The target is a thioredoxin domain-containing protein from Aeromicrobium.

Target sequence: MACALLLSGCAGAESGDASAGVTILRPSEREVLHGVEGKSLDGAPVDLDSYRGKVVVVNWWGSWCAPCRKEAPVFARVSDEAPSDVAFIGLLARDSPAAARAFNERFGVRYPTLVDRDSRLALRFSQVLPVQAVPGTWVLDTRGRLAARIASAEVTPTLLRDVVDEVRGS

Starting minibinder sequence: MLSEEEEEEFEFLKDVGYELYREGEEDGLTPEEVIELVREYAREHGFPFDSEDFDEELEEFREELEEEERRR

The two are predicted to dock like this:
Amino acid sequence: MACALLLSGCAGAESGDASAGVTILRPSEREVLHGVEGKSLDGAPVDLDSYRGKVVVVNWWGSWCAPCRKEAPVFARVSDEAPSDVAFIGLLARDSPAAARAFNERFGVRYPTLVDRDSRLALRFSQVLPVQAVPGTWVLDTRGRLAARIASAEVTPTLLRDVVDEVRGS
Amino acid sequence: MLSEEEEEEFEFLKDVGYELYREGEEDGLTPEEVIELVREYAREHGFPFDSEDFDEELEEFREELEEEERRR
């Protein structure tokens, strides 16, 4: 069925069994992530609770992270082409604000970036679906439940769209 | 000379430098000060910052910033 379709061994759908760092939880295993909020790079408030009704891709990155720089064009392009019921949010590891803005400008990232200087927000995601270091990606379903994780080093447009589509269809 | 990977990383460091310069212009941040901030950023994050080639690229970048400052 939809759970762990990208993985052999669908039983349990546990992280750690994902061959490419991809885990997609069955709807019955998903939990709402509450209280993920803060300020964007430009100081505007961002609250993930306001994204109900949309699938939300949360990309955890830092400008200093070379793999993050390599995958950023993928996120920029897929987000620009995404349907209106899919939203993207950057989650910024401790970084210089100037460097983070340079990153977004250079790679064409146009969606909001939530600042997470002390990694408290990233930890809320990671305690449920672990990502050990940037880059990492979490996907929330339309009810705000943590539905998927991509911890793979090289995310392709196809992989990202497939994960998003799986979450959208569940 | 810088490898292809190092060249890509240096181009990103220049983007960081230009952003620092633009943000700091009203506070009188000089090209030399921008270069020092870029060097600190690169050192903190493990960019190649100790080679003669890297130092040469930073000097050329400082000259680019001074040229831009003259035009304004």
């Amino acid at each position: 069925m939809a759970c762990a379709l990208l993985l052999s061994g669908c039983a349990g759908a546990e992280s750690g069994d994902a061959s490419a760092g991809v885990t997609i939880l069955r709807p019955s295993e998903r939990e709402v992530l509450h209280g993920v909020e803060g300020k964007s790079l430009d100081g505007a408030p961002v609250d993930l609770d306001s994204y109900r009704g949309k699938v939300v891709v949360v990309n955890w990155w830092g400008s200093w992270c070379a793999p993050c720089r390599k995958e950023a064009p993928v996120f920029a392009r897929v987000s620009d082409e995404a349907p209106s019921d899919v939203a993207f949010i950057g989650l910024l590891a401790r970084d210089s604000p100037a460097a983070a803005r340079a990153f977004n400008e250079r790679f064409g990232v146009r969606y909001p970036t939530l600042v997470d200087r002390d990694s408290r927000l990233a930890l809320r995601f990671s305690q449920v679906l672990p990502v050990q270091a940037v880059p990492g990606t979490w996907v929330l379903d339309t009810r705000g439940r943590l539905a998927a994780r991509i911890a793979s080093a090289e995310v392709t447009p196809t992989l990202l769209r497939d994960v998003v589509d799986e979450v959208r269809g569940s | 000379m810088l490898s292809e990977e190092e060249e890509e990383e240096f181009e990103f460091l220049k983007d960081v430098g230009y952003e620092l310069y633009r943000e700091g212009e009203e506070d009188g941040l000089t090209p030399e000060e921008v270069i020092e901030l870029v060097r600190e950023y690169a050192r903190e994050h493990g960019f190649p910052f100790d080679s003669e080639d890297f130092d040469e690229e930073l000097e050329e970048f400082r000259e680019e910033l001074e040229e831009e400052e003259r035009r304004r």

All structures and binding outcomes here are computer predictions, not measurements.

## Round 1: E9N + E19D

Does E9N + E19D gain or lose predicted affinity relative to the reference, meaning the best design so far (here, the starting binder)?

Result: It loses a great deal of predicted affinity.

In the binder's first helix, Glu9 forms a salt bridge with target Arg69, while Glu19 rests against target Ala98 and Arg101, close to the like-charged Glu105. Asparagine has no charge to offer Arg69, and aspartate keeps the negative charge with less reach. Either could hurt, but the variant cannot be placed reliably on the target, so its contacts are unknown.

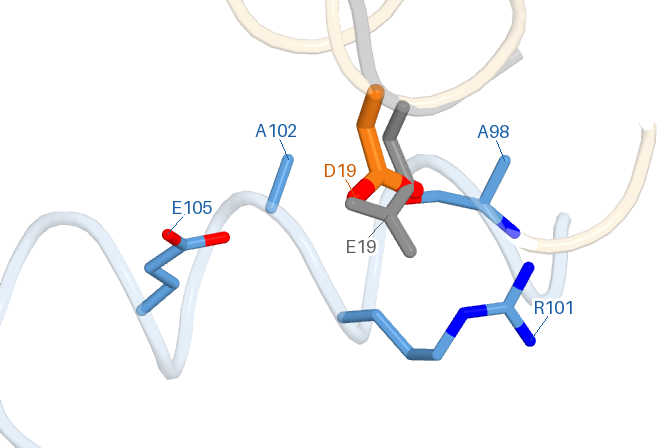
E19D near target Ala98, Arg101, Ala102 and Glu105, with the old side chain in gray, the new one in orange and target residues in blue. Here and below, any dashes link polar atoms that lie close in one sampled model; the text goes by what most predictions agree on, which may be fewer bonds.

## Round 2: Y41L + H45S

Could Y41L + H45S boost binding to the target?

Result: No, predicted binding falls sharply.

Both positions lie in the binder's second helix. Tyr41 hydrogen-bonds to target Ser63 and the backbone of Trp64, and leans on Trp64 and Ala99. His45 also sits against that tryptophan. Leucine's side chain cannot hydrogen-bond and serine is much smaller than histidine, so the pair probably loosens the hold on this target loop. No trustworthy binding mode emerges.

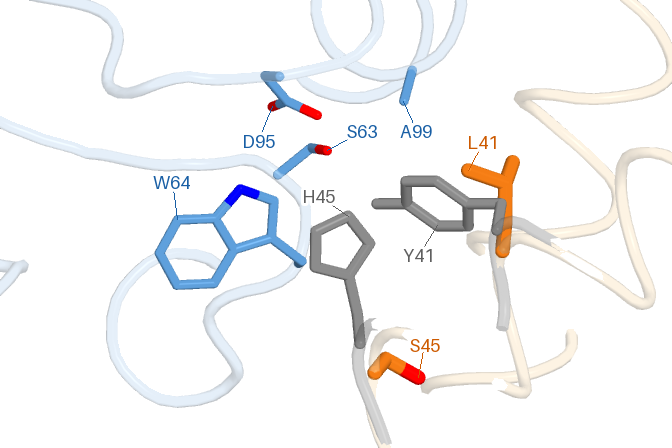
Y41L + H45S, with the variant laid onto the earlier design's pose, beside target Ser63, Trp64, Asp95 and Ala99.

## Round 3: E19A + F47Y

Does E19A + F47Y reduce the binder's predicted affinity?

Result: Yes, it reduces it by a wide margin.

Binder Ala19 still meets target Ala98 but no longer reaches Arg101. In the loop after the binder's second helix, Phe47 lies against target Trp64 and Arg69, whereas Tyr47 loses Trp64 and only grazes Arg69. The added hydroxyl may fit poorly there. Any benefit from removing the negative charge near target Glu105 seems to be outweighed.

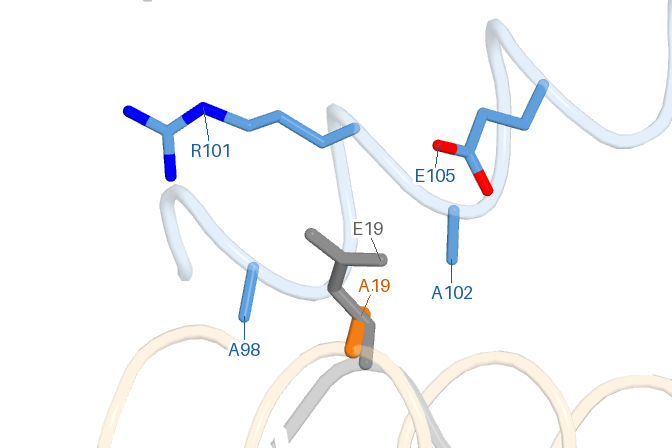
E19A with target Ala98, Arg101, Ala102 and Glu105.

## Round 4: V16T + H45E

Does V16T + H45E damage the interface?

Result: Yes, binding is predicted to suffer badly.

Val16, in the binder's first helix, makes a nonpolar contact with target Ala99. Threonine has a similar shape but trades a methyl for a hydroxyl, which is costly to bury without a partner. H45E replaces the ring beside target Trp64 with a carboxylate. Both plausibly bring too much polarity to nonpolar contacts, though the variant's placement is too uncertain to tell.

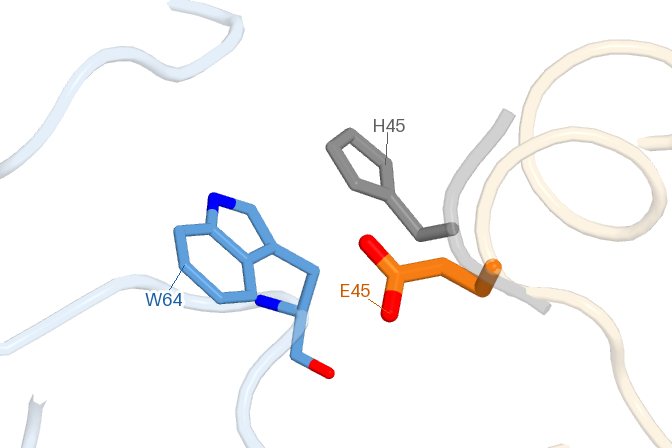
H45E beside target Trp64, with the variant laid onto the earlier design's pose.

## Round 5: E9Q + D15E

Is E9Q + D15E a stronger binder than the reference, or a weaker one?

Result: A much weaker one, according to the prediction.

These conservative-looking mutations alter salt bridges from the binder's first helix: Glu9 to target Arg69, and Asp15 to target Arg106. Gln9 keeps the length but drops the charge, while Glu15 keeps the charge but adds length. The variant finds no dependable position on the target, suggesting that charge at 9, reach at 15 or both matter.

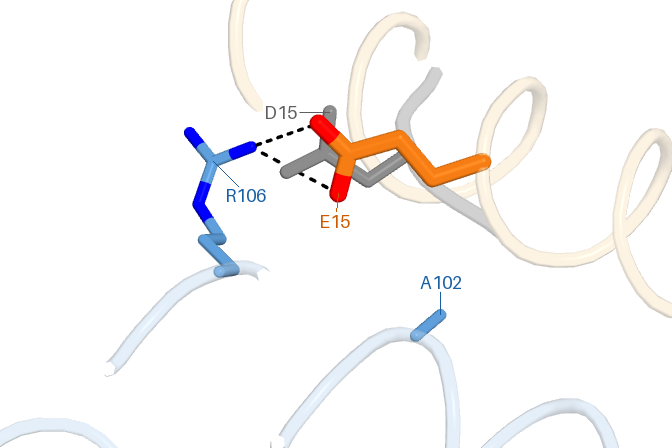
D15E with target Ala102 and Arg106.

## Round 6: F12H + E23G

What does F12H + E23G do to predicted affinity?

Result: It lowers it steeply.

Binder Phe12 sits at the heart of the interface, among target Ser63, Arg69, Ala102 and Phe103. Histidine is smaller and more polar, so it probably fills that space less well. Farther along the helix, Glu23 touches target Ala98 and forms a salt bridge with Arg101. Glycine can supply neither side-chain interaction and tends to destabilize helices. The modelled complex is too doubtful to read new contacts from.

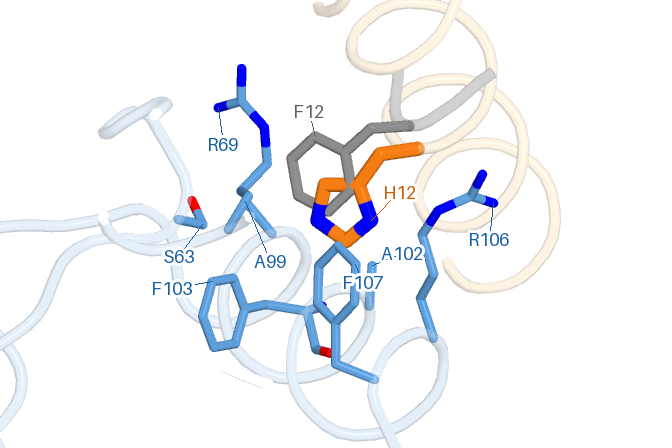
F12H, with the variant laid onto the earlier design's pose, among target residues including Ser63, Arg69, Phe103 and Phe107.

## Round 7: F12M + F47E

Does F12M + F47E gain or lose affinity against the reference?

Result: It is predicted to lose heavily.

The binder gives up both phenylalanines that flank target Arg69. Met12 is hydrophobic but flexible, with no flat face. Glu47 could in principle pair with the arginine, but it is a poor substitute for a ring against target Trp64. No convincing arrangement is found, and the loss of aromatic surface is a reasonable suspect.

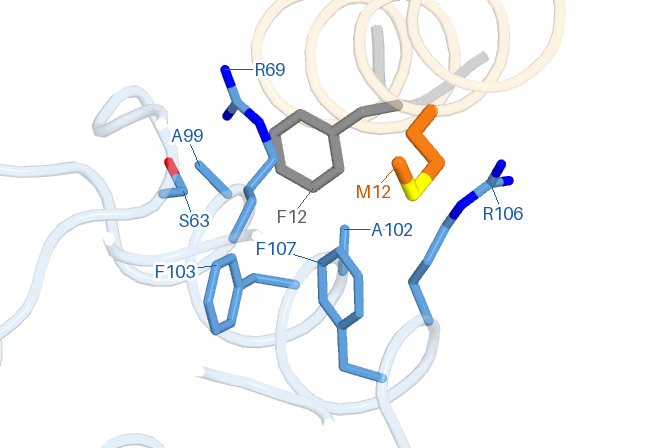
F12M among target residues including Ser63, Arg69, Ala102 and Phe103.

## Round 8: E9Q + F12H

Could E9Q + F12H improve binding?

Result: No, computed binding is far weaker.

Each mutation has appeared before with a different partner. Together they remove binder Glu9's charge pairing with target Arg69 and put a more polar ring in place of Phe12, which touches the same arginine. Once more the binder has no well-defined position. This hints that the area around Arg69 is sensitive, without showing which mutation costs more.

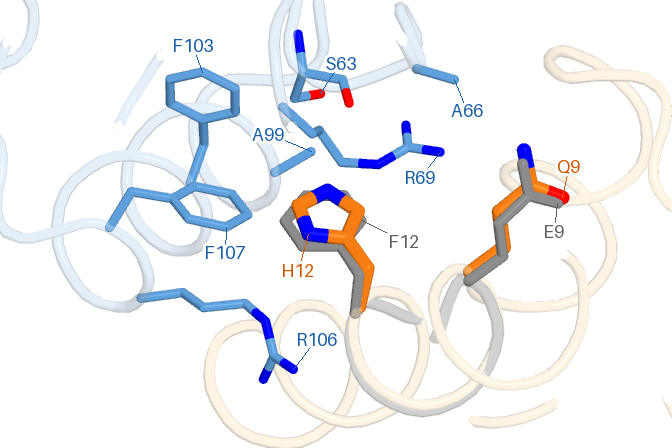
F12H + E9Q, with the variant laid onto the earlier design's pose, near target Ser63, Ala66, Arg69 and Phe103.

## Round 9: E19Q + P48K

Does E19Q + P48K reduce the binder's affinity?

Result: No, it raises the predicted affinity, and the variant becomes the reference.

Binder Gln19 keeps glutamate's contacts with target Ala98 and Arg101 but carries no negative charge next to Glu105. Relieving that repulsion without losing reach is a plausible explanation, since Asp19 kept the charge and Ala19 lost the reach. Position 48, in a binder loop, has no persistent target contact as proline or lysine, but it could contribute through loop shape or overall charge. Both mutations carry forward.

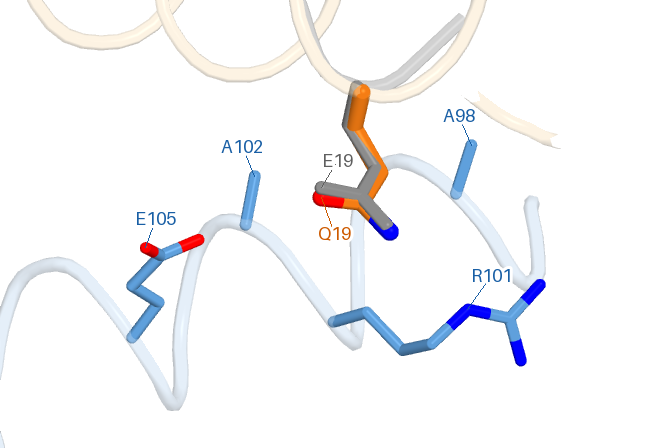
E19Q with target Ala98, Arg101, Ala102 and Glu105.

## Round 10: E26P + E66K

Does E26P + E66K harm the interface?

Result: Yes, predicted binding suffers severely.

Position 26 lies in the loop after the binder's first helix, and position 66 in its third helix. Neither makes lasting contact with the target before or after, so contacts do not explain the loss. Proline may distort the turn, or the shift in charge may matter.

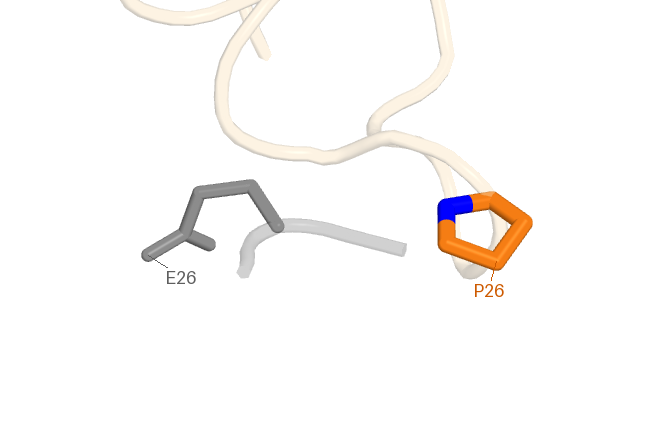
E26P, with the old binder laid onto the new pose and no target residue close enough to be drawn.

## Round 11: D15E + Q19S

Which describes D15E + Q19S: stronger than the reference, or weaker?

Result: Far weaker in the prediction.

Binder Glu15 touches target Ala102 and Arg106, but Asp15's salt bridge is gone and the longer side chain brings its charge near target Glu105. Ser19 hydrogen-bonds to the backbone of target Ala98 and stays against that residue, yet loses Arg101. Elsewhere, binder Phe12 picks up target Phe107 while binder Phe47 lets go of Trp64. The new contacts apparently fail to make up for the lost ones and the added repulsion.

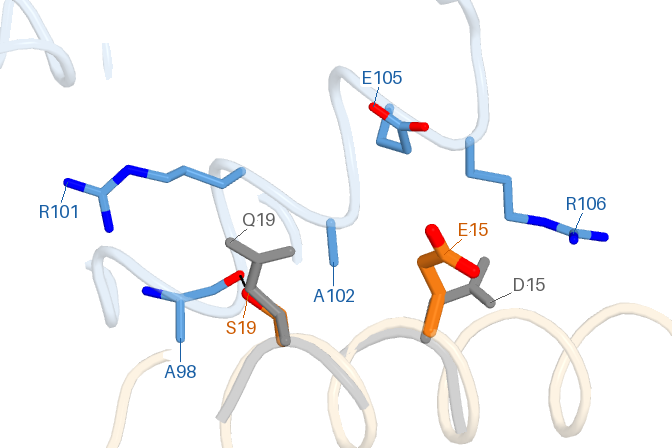
Q19S + D15E with target Ala98, Arg101, Ala102, Glu105 and Arg106.

## Round 12: Y18R + L20I

What does Y18R + L20I do to affinity?

Result: It raises the predicted affinity, making this the new reference.

Both mutations are in the binder's first helix, and their own contacts do not explain the gain. Neither Tyr18 nor Arg18 consistently touches the target, and Ile20 only brushes target Ala98, where Leu20 made fuller contact. Binder Phe12 does now reach target Phe107, which may reflect a better-seated helix, although that contact also appeared in the weaker variant of round 11. Both mutations are kept.

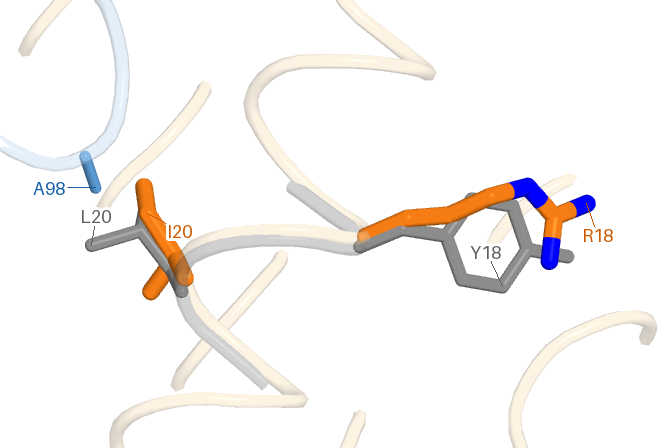
L20I + Y18R with target Ala98.

## Round 13: E26P + Y41F

Relative to the reference, does E26P + Y41F gain or lose affinity?

Result: It loses predicted affinity, clearly though not drastically.

Without the hydroxyl, binder Phe41 cannot make tyrosine's hydrogen bonds to target Ser63 and the Trp64 backbone. Its ring stays against target Ala99 and also meets Ser96. This suggests that the hydroxyl is useful, but binder Pro26, still away from the target, was also part of round 10's loss and may share the blame.

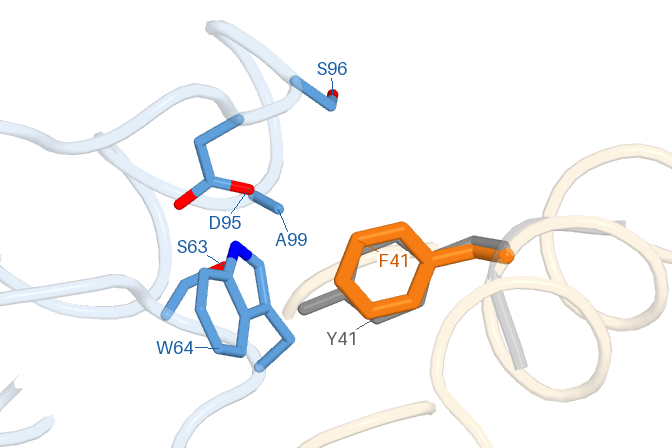
Y41F with target Ser63, Trp64, Asp95, Ser96 and Ala99.

## Round 14: F12L + Y41F

Could F12L + Y41F strengthen binding?

Result: No, binding is expected to drop dramatically.

In the current reference, binder Phe12 nestles among target Ser63, Arg69, Phe103, Arg106 and Phe107. Leucine keeps the hydrophobic character but lacks the broad ring, and Phe41 again lacks the hydroxyl that bonds to the target loop. No credible complex is predicted. Y41F was part of a milder loss in round 13, which casts suspicion on Leu12, alone or in combination.

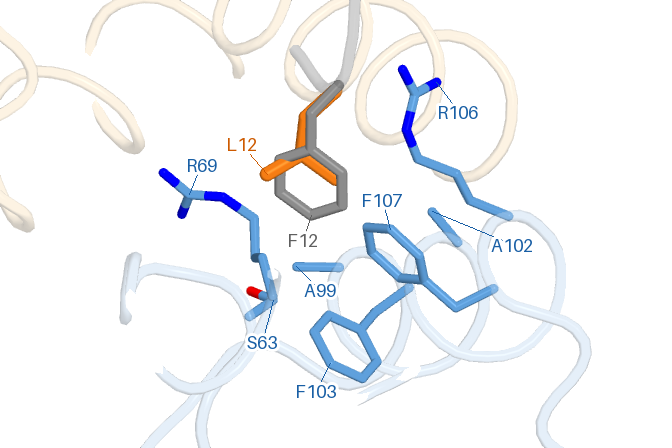
F12L among target residues including Arg69, Phe103, Arg106 and Phe107.

## Round 15: F12I + F49T

Does F12I + F49T lower affinity for the target?

Result: Yes, predicted affinity is greatly reduced.

Binder Ile12 retains target Arg69 and Arg106 but loses Ser63, Phe103 and Phe107, so it seems unable to fill the site. Binder Tyr41 gains a hydrogen bond to target Asp95 while losing the one to the Trp64 backbone, and binder Phe47 leaves Arg69. Loop position 49 has no regular target contact in either form, though removing its ring might unsettle the binder's fold.

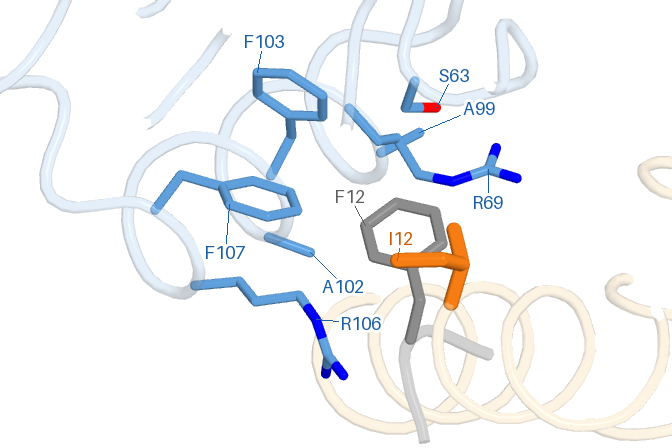
F12I among target residues including Ser63, Arg69, Phe103, Arg106 and Phe107.

## Round 16: F12E + R22L

Does F12E + R22L damage the interface?

Result: Yes, modelled binding deteriorates sharply.

Binder Glu12 might seem suited to the nearby target arginines, but it would also put a charge against target Phe103 and Phe107. Arg22, on the same binder helix, forms a salt bridge with target Glu105 in the reference, which leucine cannot do. Both changes could be costly, and the variant's binding mode remains unresolved.

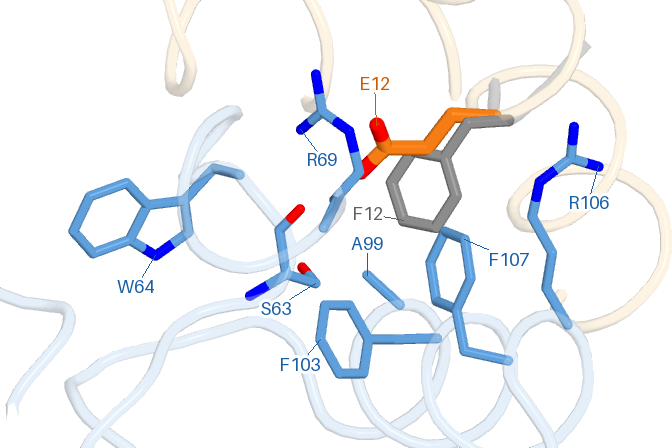
F12E, with the variant laid onto the earlier design's pose, near target Trp64, Arg69, Phe103, Arg106 and Phe107.

## The best design and what the target wants

The best design comes from round 12 and carries Y18R + E19Q + L20I + P48K. It is predicted to bind far better than the starting binder, with a confidently modelled interface.

Final sequence: MLSEEEEEEFEFLKDVGRQIYREGEEDGLTPEEVIELVREYAREHGFKFDSEDFDEELEEFREELEEEERRR

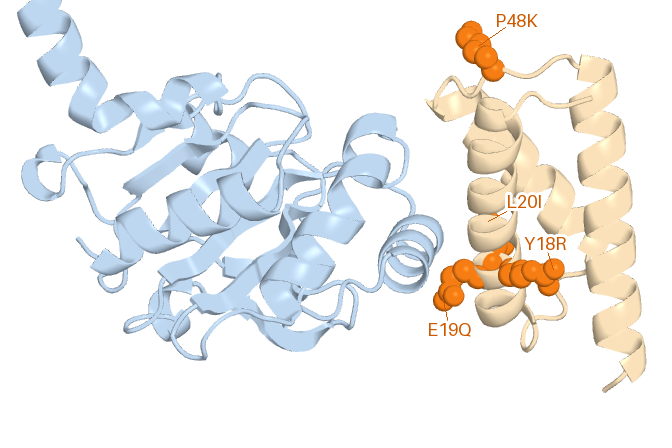
The final complex, with the target in pale blue, the binder in pale orange and side chains that differ from the start as orange spheres.

Because mutations always come in pairs, preferences at single positions are inferences. The predictions favor an aromatic center, with binder Phe12 against target Phe103, Phe107 and the neighboring arginines. Every variant with histidine, methionine, leucine, isoleucine or glutamate there does much worse. They also favor binder Tyr41, with its hydroxyl, at target Ser63 and Trp64, the rings of binder His45 and Phe47 beside Trp64, and a nonpolar binder Val16 against target Ala99.

Around that center, the favored design matches charges: binder Glu9 with target Arg69, Asp15 with Arg106, Arg22 with Glu105, and Glu23 with Arg101. Binder position 19 does best with glutamine, which is neutral and long enough to reach target Arg101.

The predictions argue against shrinking the interface rings or making them more polar, breaking the salt bridges, and placing negative charge near target Glu105. Proline at binder position 26 also looks risky, even though it does not touch the target.